The binder covers a largely helical surface on an arginine repressor from Planctomycetota, made up of the C-terminal helix, a neighbouring loop and the start of an earlier helix.

Target sequence: MRSRRIFCAYYSSMTPSSVKTARRDAIIELLQAEPVHNHAELAALLEARGHGVNQATLSRDLRDLGVVKGPDGYTLSGAGSPTPESSGQRLTLAVRQYLSSAVQAQNQVLLRTPPGGAQPLALALDGAGHADLLGTVAGDDTILLIAADGPGATGLLAWLEGLE

The binder is a nanobody, with the starting sequence: QVQLVESGGGLVQAEGSLRLSCLVSGDIFDYYGIGWYRQAPGKQREFVARIYIKGRIEYADSVRGRFTISKDNSKKTLYLQMGSLQPEDTAVYYCRLDYSTEYWGQGTQVTVSS

Co-folded model of the target and the binder:
């Protein structure tokens, strides 16, 4: 059988990869628009948009998109694994929101934040995965960045200044 | 997914010059410094040069004055202009994003003959 199940007026069919891309875009749009609580609900919404799929395909799509299910339904985690771009963007926002000052001392950089700002900034710093950052210690308004040596700390300071 | 692809290596006579390039597949220059490292046979990988987000530059003492690092954000390319090359500069040169050791290029061989 040469024919497809459905023909469009101007073209016979989409390729499998373009169908997959269109379906995954629809999933993102649906989850951004309204709460969705289970596979059946999502599948029905997708079918209404012309993207009917079986449960196994839907499960793979959700996994590949980094979608997680919690008490309030499905959420986008912002992609599956962190990327340098996404981690850098999150840190840039945190630096601009919370970083008050930075000072190097030997292999360390001391950061100051408004009260309560140290924890969210430190989380963003750890998530960014800078090669010279061995770790952080955060209080309420102070973060200590630890590098292996003085040049590493100088690099961390230069890095943070670049994000401001 | 970020990929780093080095090119421009080869065989060159002592006192010669080479220009290395590193093509980066991704918009990472706004968020991280990027640089060059090298590894000679039987030695540890060592720092060569780094350029930060807003253009601050660092060099290893052994190459200062002979090498020039630069980048072109629009072409997503990092460069290393190497001059006054010596046999001691013989190594595999790696491009590296300051994000993680997982983001190294494949390396390009530079061989300096006496």
């Amino acid at each position: 059988m040469r024919s497809r199940r459905i023909f469009c007026a101007y073209y016979s069919s989409m390729t499998p990869s373009s169908v997959k891309t269109a379906r995954r875009d629809a999933i993102i749009e649906l989850l951004q628009a309204e709460p969705v609580h289970n596979h059946a609900e999502l599948a029905a919404l997708l079918e209404a948009r012309g993207h009917g799929v079986n449960q196994a395909t839907l499960s793979r799509d959700l996994r590949d998109l980094g979608v997680v299910k919690g008490p309030d339904g499905y959420t986008l985690s912002g992609a599956g694994s962190p990327t340098p771009e996404s981690s850098g963007q999150r840190l840039t926002l945190a630096v601009r929101q919370y970083l008050s000052s930075a000072v190097q001392a030997q292999n360390q950089v001391l950061l100051r934040t408004p009260p309560g700002g140290a924890q969210p900034l430190a989380l963003a710093l750890d998530g960014a995965g800078h090669a010279d950052l061995l770790g952080t210690v955060a209080g309420d308004d102070t973060i200590l960045l630890i590098a292996a040596d003085g040049p590493g700390a100088t690099g961390l300071l230069a890095w943070l200044e670049g994000l401001e | 997914q970020v990929q780093l692809v080095e090119s421009g290596g080869g065989l060159v006579q002592a006192e010669g010059s080479l220009r290395l390039s590193c093509l980066v597949s991704g918009d990472i220059f706004d968020y991280y410094g990027i640089g060059w490292y090298r590894q000679a046979p039987g030695k540890q990988r060592e720092f060569v040069a780094r350029i930060y987000i807003k253009g601050r530059i660092e060099y290893a003492d052994s190459v200062r004055g002979r090498f020039t690092i630069s980048k072109d954000n629009s072409k997503k390319t990092l460069y290393l202009q190497m001059g006054s090359l010596q046999p001691e500069d013989t190594a595999v040169y790696y491009c590296r994003l300051d994000y993680s050791t997982e983001y190294w290029g494949q390396g390009t061989q530079v061989t300096v003959s006496s």

Residues are numbered sequentially along each chain, not by an antibody scheme. All structures and shifts in binding are computed, not measured.

At the outset, the binder's CDR1 loop reaches target P84, E85 and W159, CDR2 lies along the C-terminal helix, and CDR3 meets target residues A128 to A131. Each mutant is made from, and compared with, the best design so far, called the reference.

Introduced into the binder, Y31Q and I53L give a predicted affinity that is severely compromised. In the reference, binder Y31 rests against target E85, G88 and Q89 and makes a backbone hydrogen bond to W159, while binder I53 covers target G162 and L163. The mutant cannot be placed reliably. Altered packing may be responsible, but the effects of the two changes cannot be separated.

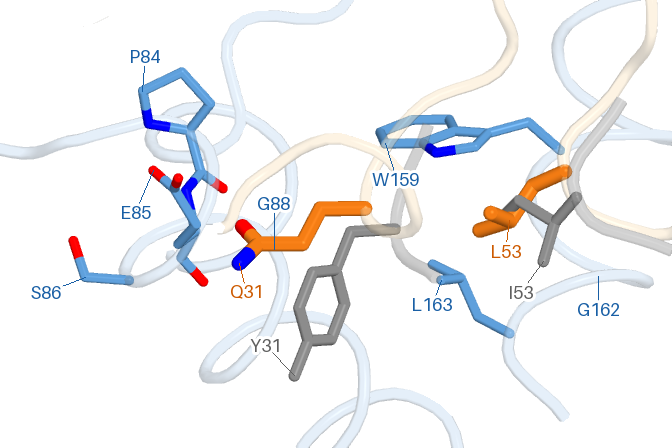
Y31Q and I53L are overlaid on the reference pose near target E85, W159 and L163, with old side chains gray, new ones orange and target residues blue. Each close-up shows one of several predicted models, with close polar atoms joined by dashes; some don't hold up in repeat predictions, and the text doesn't count them.

With Y52I, I53K, Y99L and Y103D, predicted binding deteriorates sharply relative to the reference. Binder Y52 normally lies on target G155 and A158, and Y99 on target P84, A128 and G129. Such small residues leave flat surfaces that suit a ring. Removing rings while adding charges may explain why no dependable pose emerges.

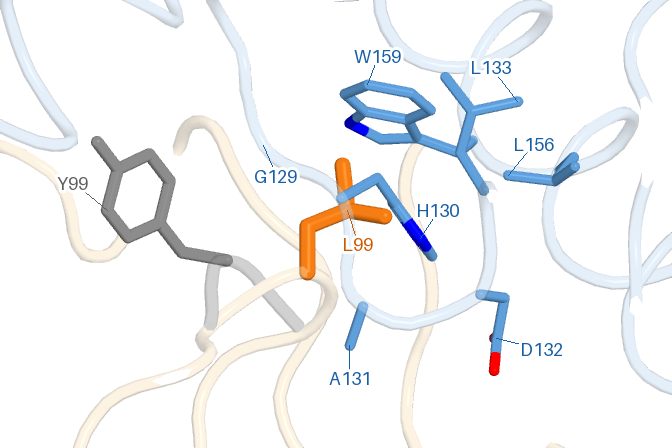
Y99L is overlaid on the reference pose beside target G129, H130 and A131.

The Y52L and I53L changes compromise predicted affinity for the target. Both positions face the target's C-terminal helix, and leucine keeps them hydrophobic, yet the mutant's placement is uncertain. Similar chemistry is apparently not enough in this sequence background.

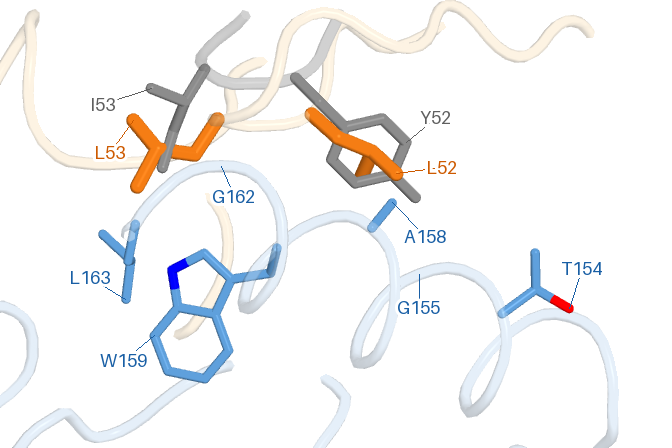
Y52L and I53L appear on the reference pose along target G155, A158 and G162.

On its own, Y31D gives a much lower computed affinity. The ring lying against target E85 becomes a short acid, and no clear pose remains. Lost packing and repulsion from that glutamate are both plausible causes.

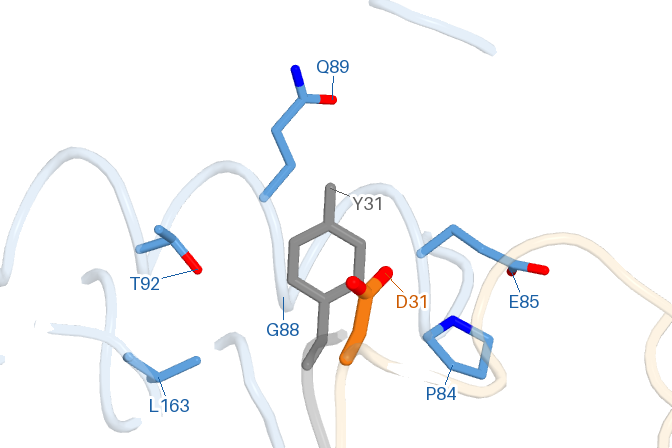
Y31D is set on the reference pose near target E85, G88 and Q89.

For G26L, D27T, Y31L and S100H, modelled binding falls far below the reference. Binder G26 and D27 only graze target E85, and S100 grazes target G129, so Y31 has the most packing to lose. Without a trustworthy structure, however, the loss cannot be assigned to it.

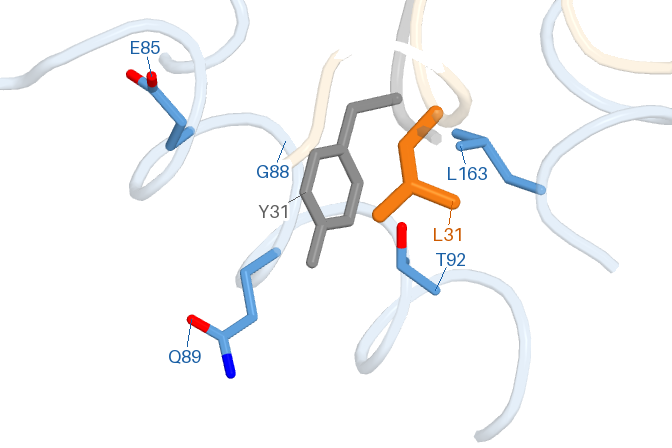
Y31L is overlaid on the reference pose beside target E85, G88 and T92.

The G26Y, D30S, Y32R and Y52R changes greatly weaken predicted affinity. Binder Y32 ordinarily sits against target P84 and W159 and hydrogen bonds to the backbone of A128. Arginines at 32 and 52 bring charge to mostly nonpolar patches, which may be why the mutant finds no settled position.

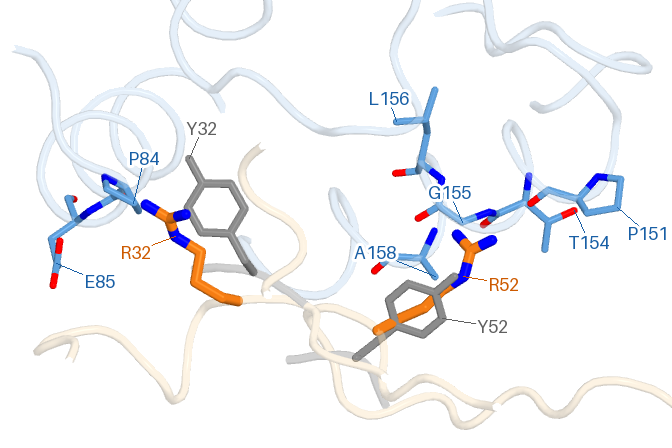
Y32R and Y52R appear on the reference pose with target P84, G155 and A158.

Together, Y31N, Y32H, D98N and Y103L give an expected affinity that is heavily reduced. Binder D98 leans on target H130 and shares a main-chain hydrogen bond with target A131, which asparagine could in principle keep. The smaller CDR1 side chains are therefore likelier suspects, though there is no reliable pose to check.

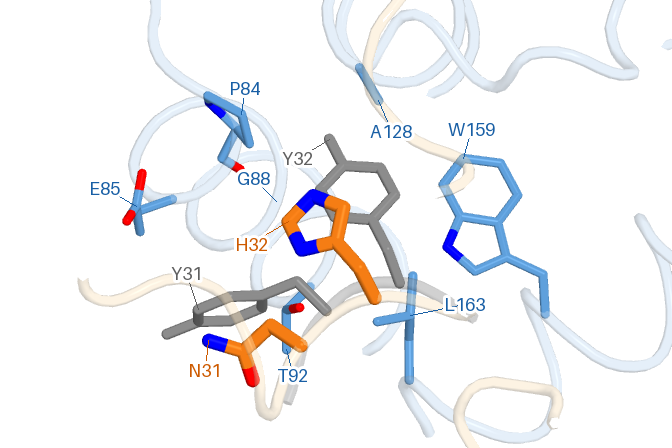
Y31N and Y32H are set on the reference pose near target E85, A128 and W159.

With Y103R, predicted binding improves relative to the reference. The tyrosine only brushes target P84, and the arginine makes no lasting contact with the target, so the contacts do not explain the gain. Y103R is carried forward into the new reference.

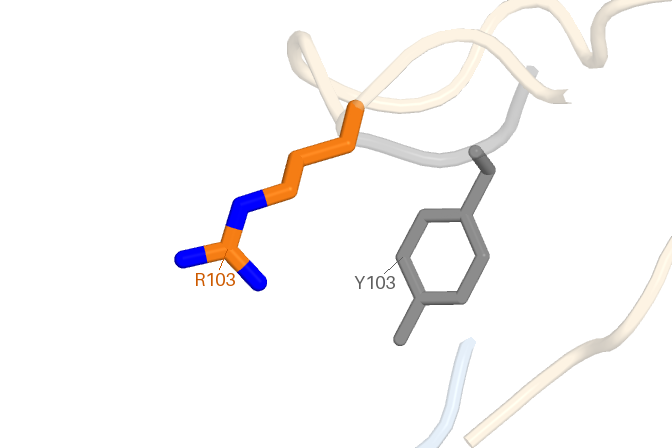
Y103R is shown with the old binder laid onto the new pose and no target residue close enough to draw.

The I53F and Y99H changes sharply reduce computed affinity. One puts a bulkier residue against target G162 and L163, and the other a smaller, more polar ring against target P84, A128 and G129. Either could disturb the fit, and the mutant has no convincing placement.

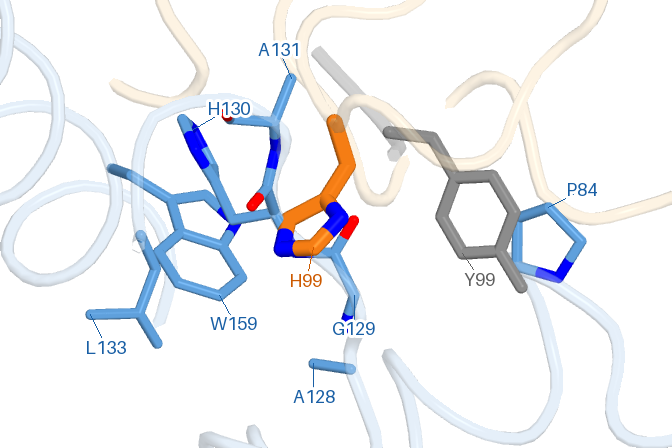
Y99H is overlaid on the reference pose among target P84, A128 and G129.

Introduced together, Y32F, I53A, K54G and D98I give a far weaker predicted affinity. In this reference, binder Y32 hydrogen bonds to the backbone of target P84 and A128, and phenylalanine lacks the hydroxyl for that. Alanine and glycine also strip away side chains covering target G162. These losses may add up, although the new pose is too uncertain to tell.

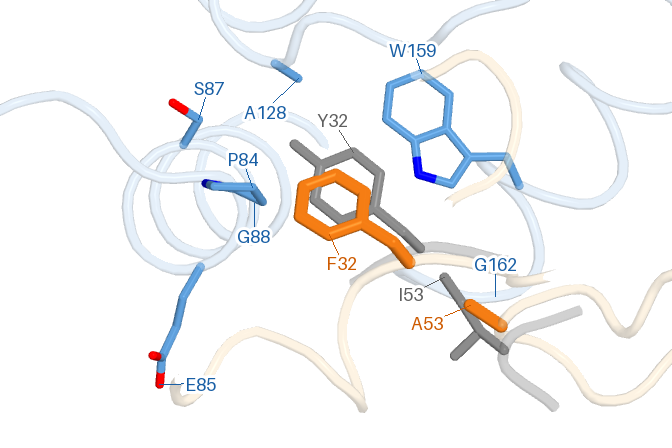
Y32F and I53A appear on the reference pose near target P84, A128, W159 and G162.

For Y31Q, I53L, K54N and R103M, modelled binding improves on the reference, and all four changes are carried forward. The pose shifts. Binder Q31 keeps the backbone hydrogen bond to target W159 and adds one to the backbone of target E85, while L53 reaches target W159 as well as G162 and L163. Where K54 simply lay against target G162, N54 hydrogen bonds to target E161 and pairs its main chain with that of target A158. Binder M103 makes no stable contact. The unchanged Y32 leaves target P84 for G129 and H130, and binder D27 moves away from the like charge of target E85.

Y31Q and I53L fared badly as a pair in the starting design, so their effect depends on context. The new hydrogen bonds at 54 may make the difference, but no mutant isolates them.

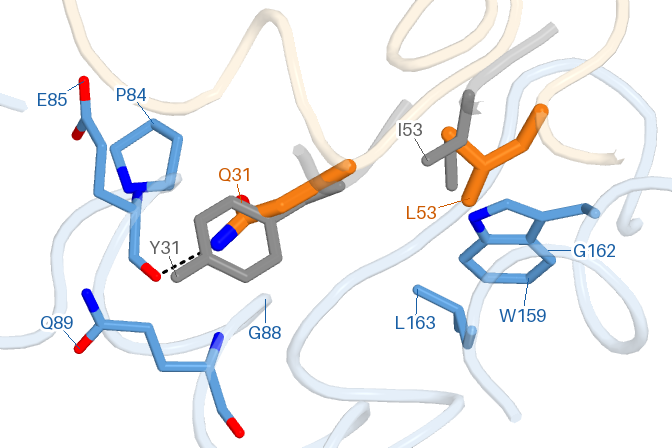
Y31Q and I53L are shown with target E85, G88, W159 and L163.

The G26R and R96S changes severely compromise predicted affinity. Binder G26 and R96 only skim target E85 and A131 respectively, and the mutant lacks a credible pose. Such faint contacts do not account for so large a loss.

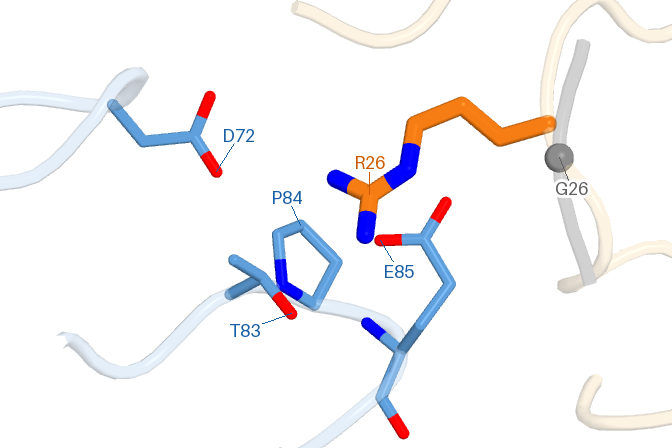
G26R is set on the reference pose near target T83, P84 and E85.

Combined, G26H, I28L, Y52K and Y99D give a much poorer computed affinity. Binder I28 had rested on target E85, Y52 on target G155 and A158, and Y99 on target P84. No firm pose is found, perhaps because charged groups, which are costly to shield from water, replace both rings.

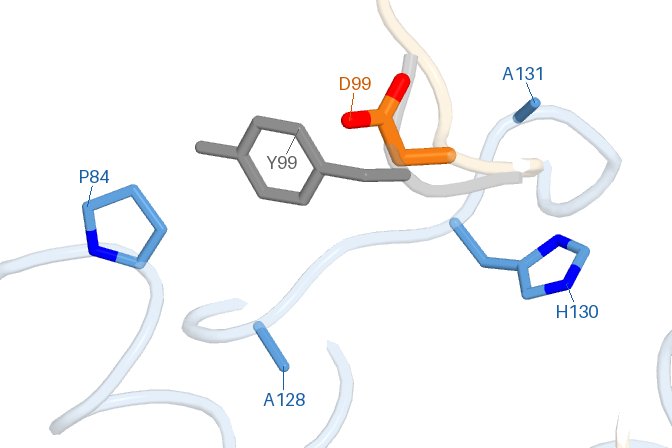
Y99D is overlaid on the reference pose beside target P84, H130 and A131.

With R96Y alone, predicted binding deteriorates steeply. The arginine hardly meets target A131, yet its replacement leaves the binder without a dependable placement. Both mutants that remove R96 fare poorly, suggesting a role in shaping CDR3 or supplying positive charge near the target loop.

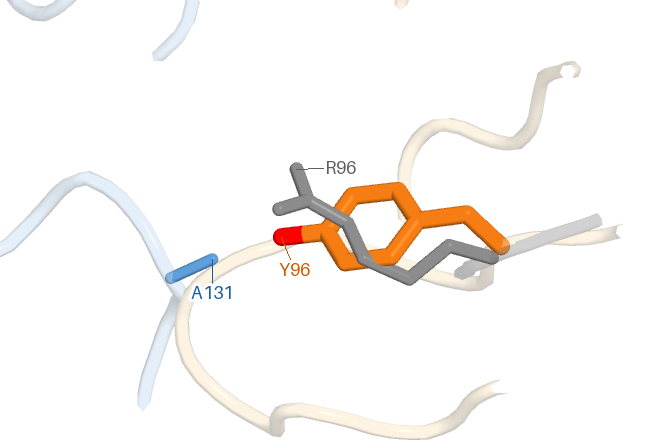
R96Y appears on the reference pose next to target A131.

The D27E and R56Y changes leave expected affinity about the same. Binder position 27 stays acidic and in glancing contact with target E85, while position 56 gives up a marginal touch on target T154. Both seem peripheral in this pose, and neither change is kept.

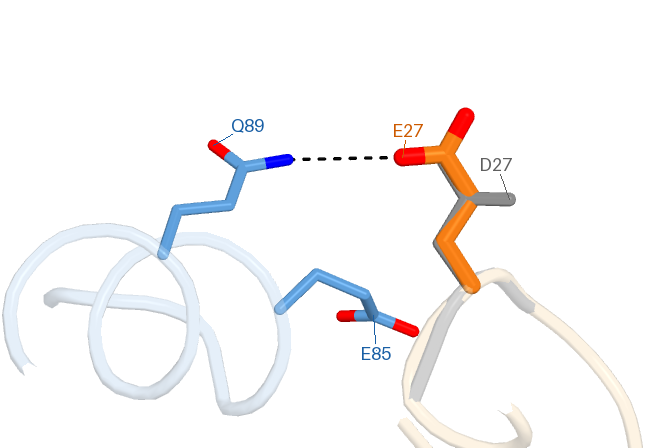
D27E is shown near target E85 and Q89, with the old binder laid onto the new pose.

Introduced into the reference, Y32M, N54M, Y99F and S100L give a greatly diminished predicted affinity. Methionine cannot reproduce the side-chain hydrogen bonds from binder Y32 to the backbone of target A128 and G129, or from N54 to target E161. Losing these polar anchors is a reasonable explanation, though the mutant's own contacts are unresolved.

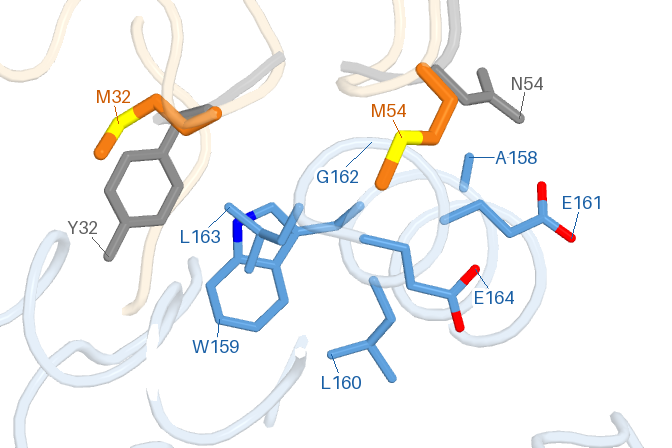
N54M and Y32M are set on the reference pose near target A158, W159 and E161.

For N54G and T101I, modelled binding drops far below the reference. Glycine loses the hydrogen bonds to target A158 and E161, and isoleucine only grazes target A131, where threonine sat snugly. The pose shifts, bringing binder D27 near target E85 and binder D98 near target D132. Lost anchoring and these like-charge encounters probably both contribute.

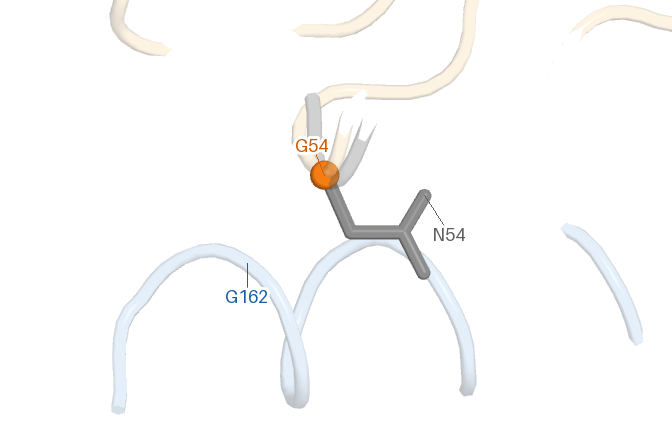
N54G is shown beside target G162, with the old binder laid onto the new pose.

The G26L and Y52L changes boost predicted affinity for the target, and both are kept. Binder L26 has no persistent contact, and L52 retains target A158 but gives up G155. The gain may arise elsewhere: binder R50 now hydrogen bonds to the backbone of target P151, and R96 forms a salt bridge with target D132. Against this, Q31 loses its hold on target E85 and G88, and D27 approaches the like charge of target E85. A smaller residue at 52 may let the arginines engage in this background, but neither change is tested alone.

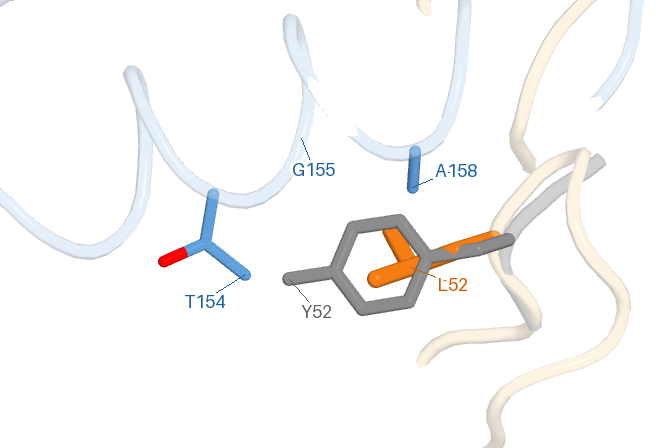
Y52L is shown near target T154, G155 and A158, with the old binder laid onto the new pose.

This last mutant is the best design overall and is predicted to bind far better than the start. It carries G26L, Y31Q, Y52L, I53L, K54N and Y103M.

Final sequence: QVQLVESGGGLVQAEGSLRLSCLVSLDIFDQYGIGWYRQAPGKQREFVARILLNGRIEYADSVRGRFTISKDNSKKTLYLQMGSLQPEDTAVYYCRLDYSTEMWGQGTQVTVSS

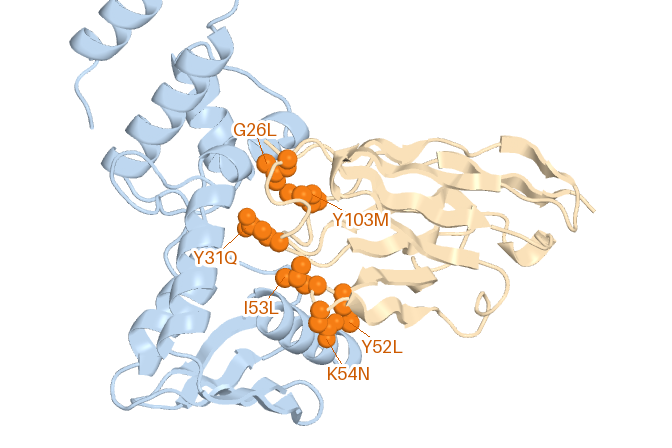
The final complex shows the target in pale blue and the binder in pale orange, with side chains that differ from the start as orange spheres.

Against this target, the predictions favor hydrophobic packing flanked by hydrogen bonds, often to the target's backbone. Along the C-terminal helix, that means medium-sized nonpolar residues at binder positions 52 and 53, covering target A158, W159, G162 and L163, with a short amide at 54 to reach target E161. At the target loop, they favor tyrosine at binder position 32 for both ring and hydroxyl, arginine at 96 opposite target D132, and D98 and T101 against target A131. Binder I28 and Y99 cover target P84, and R50 reaches the backbone of target P151. Most of these preferences are inferred from contacts and grouped changes.

The predictions argue most directly against aspartate at binder position 31, beside target E85, and tyrosine in place of R96. Every mutant that replaces Y32, Y99 or N54 is also predicted to bind much more weakly, although each carries other changes. Context matters throughout: G26L, Y31Q, Y52L and I53L all appear in rejected mutants before joining the best design, so a change that loses in one combination can be worth trying in another.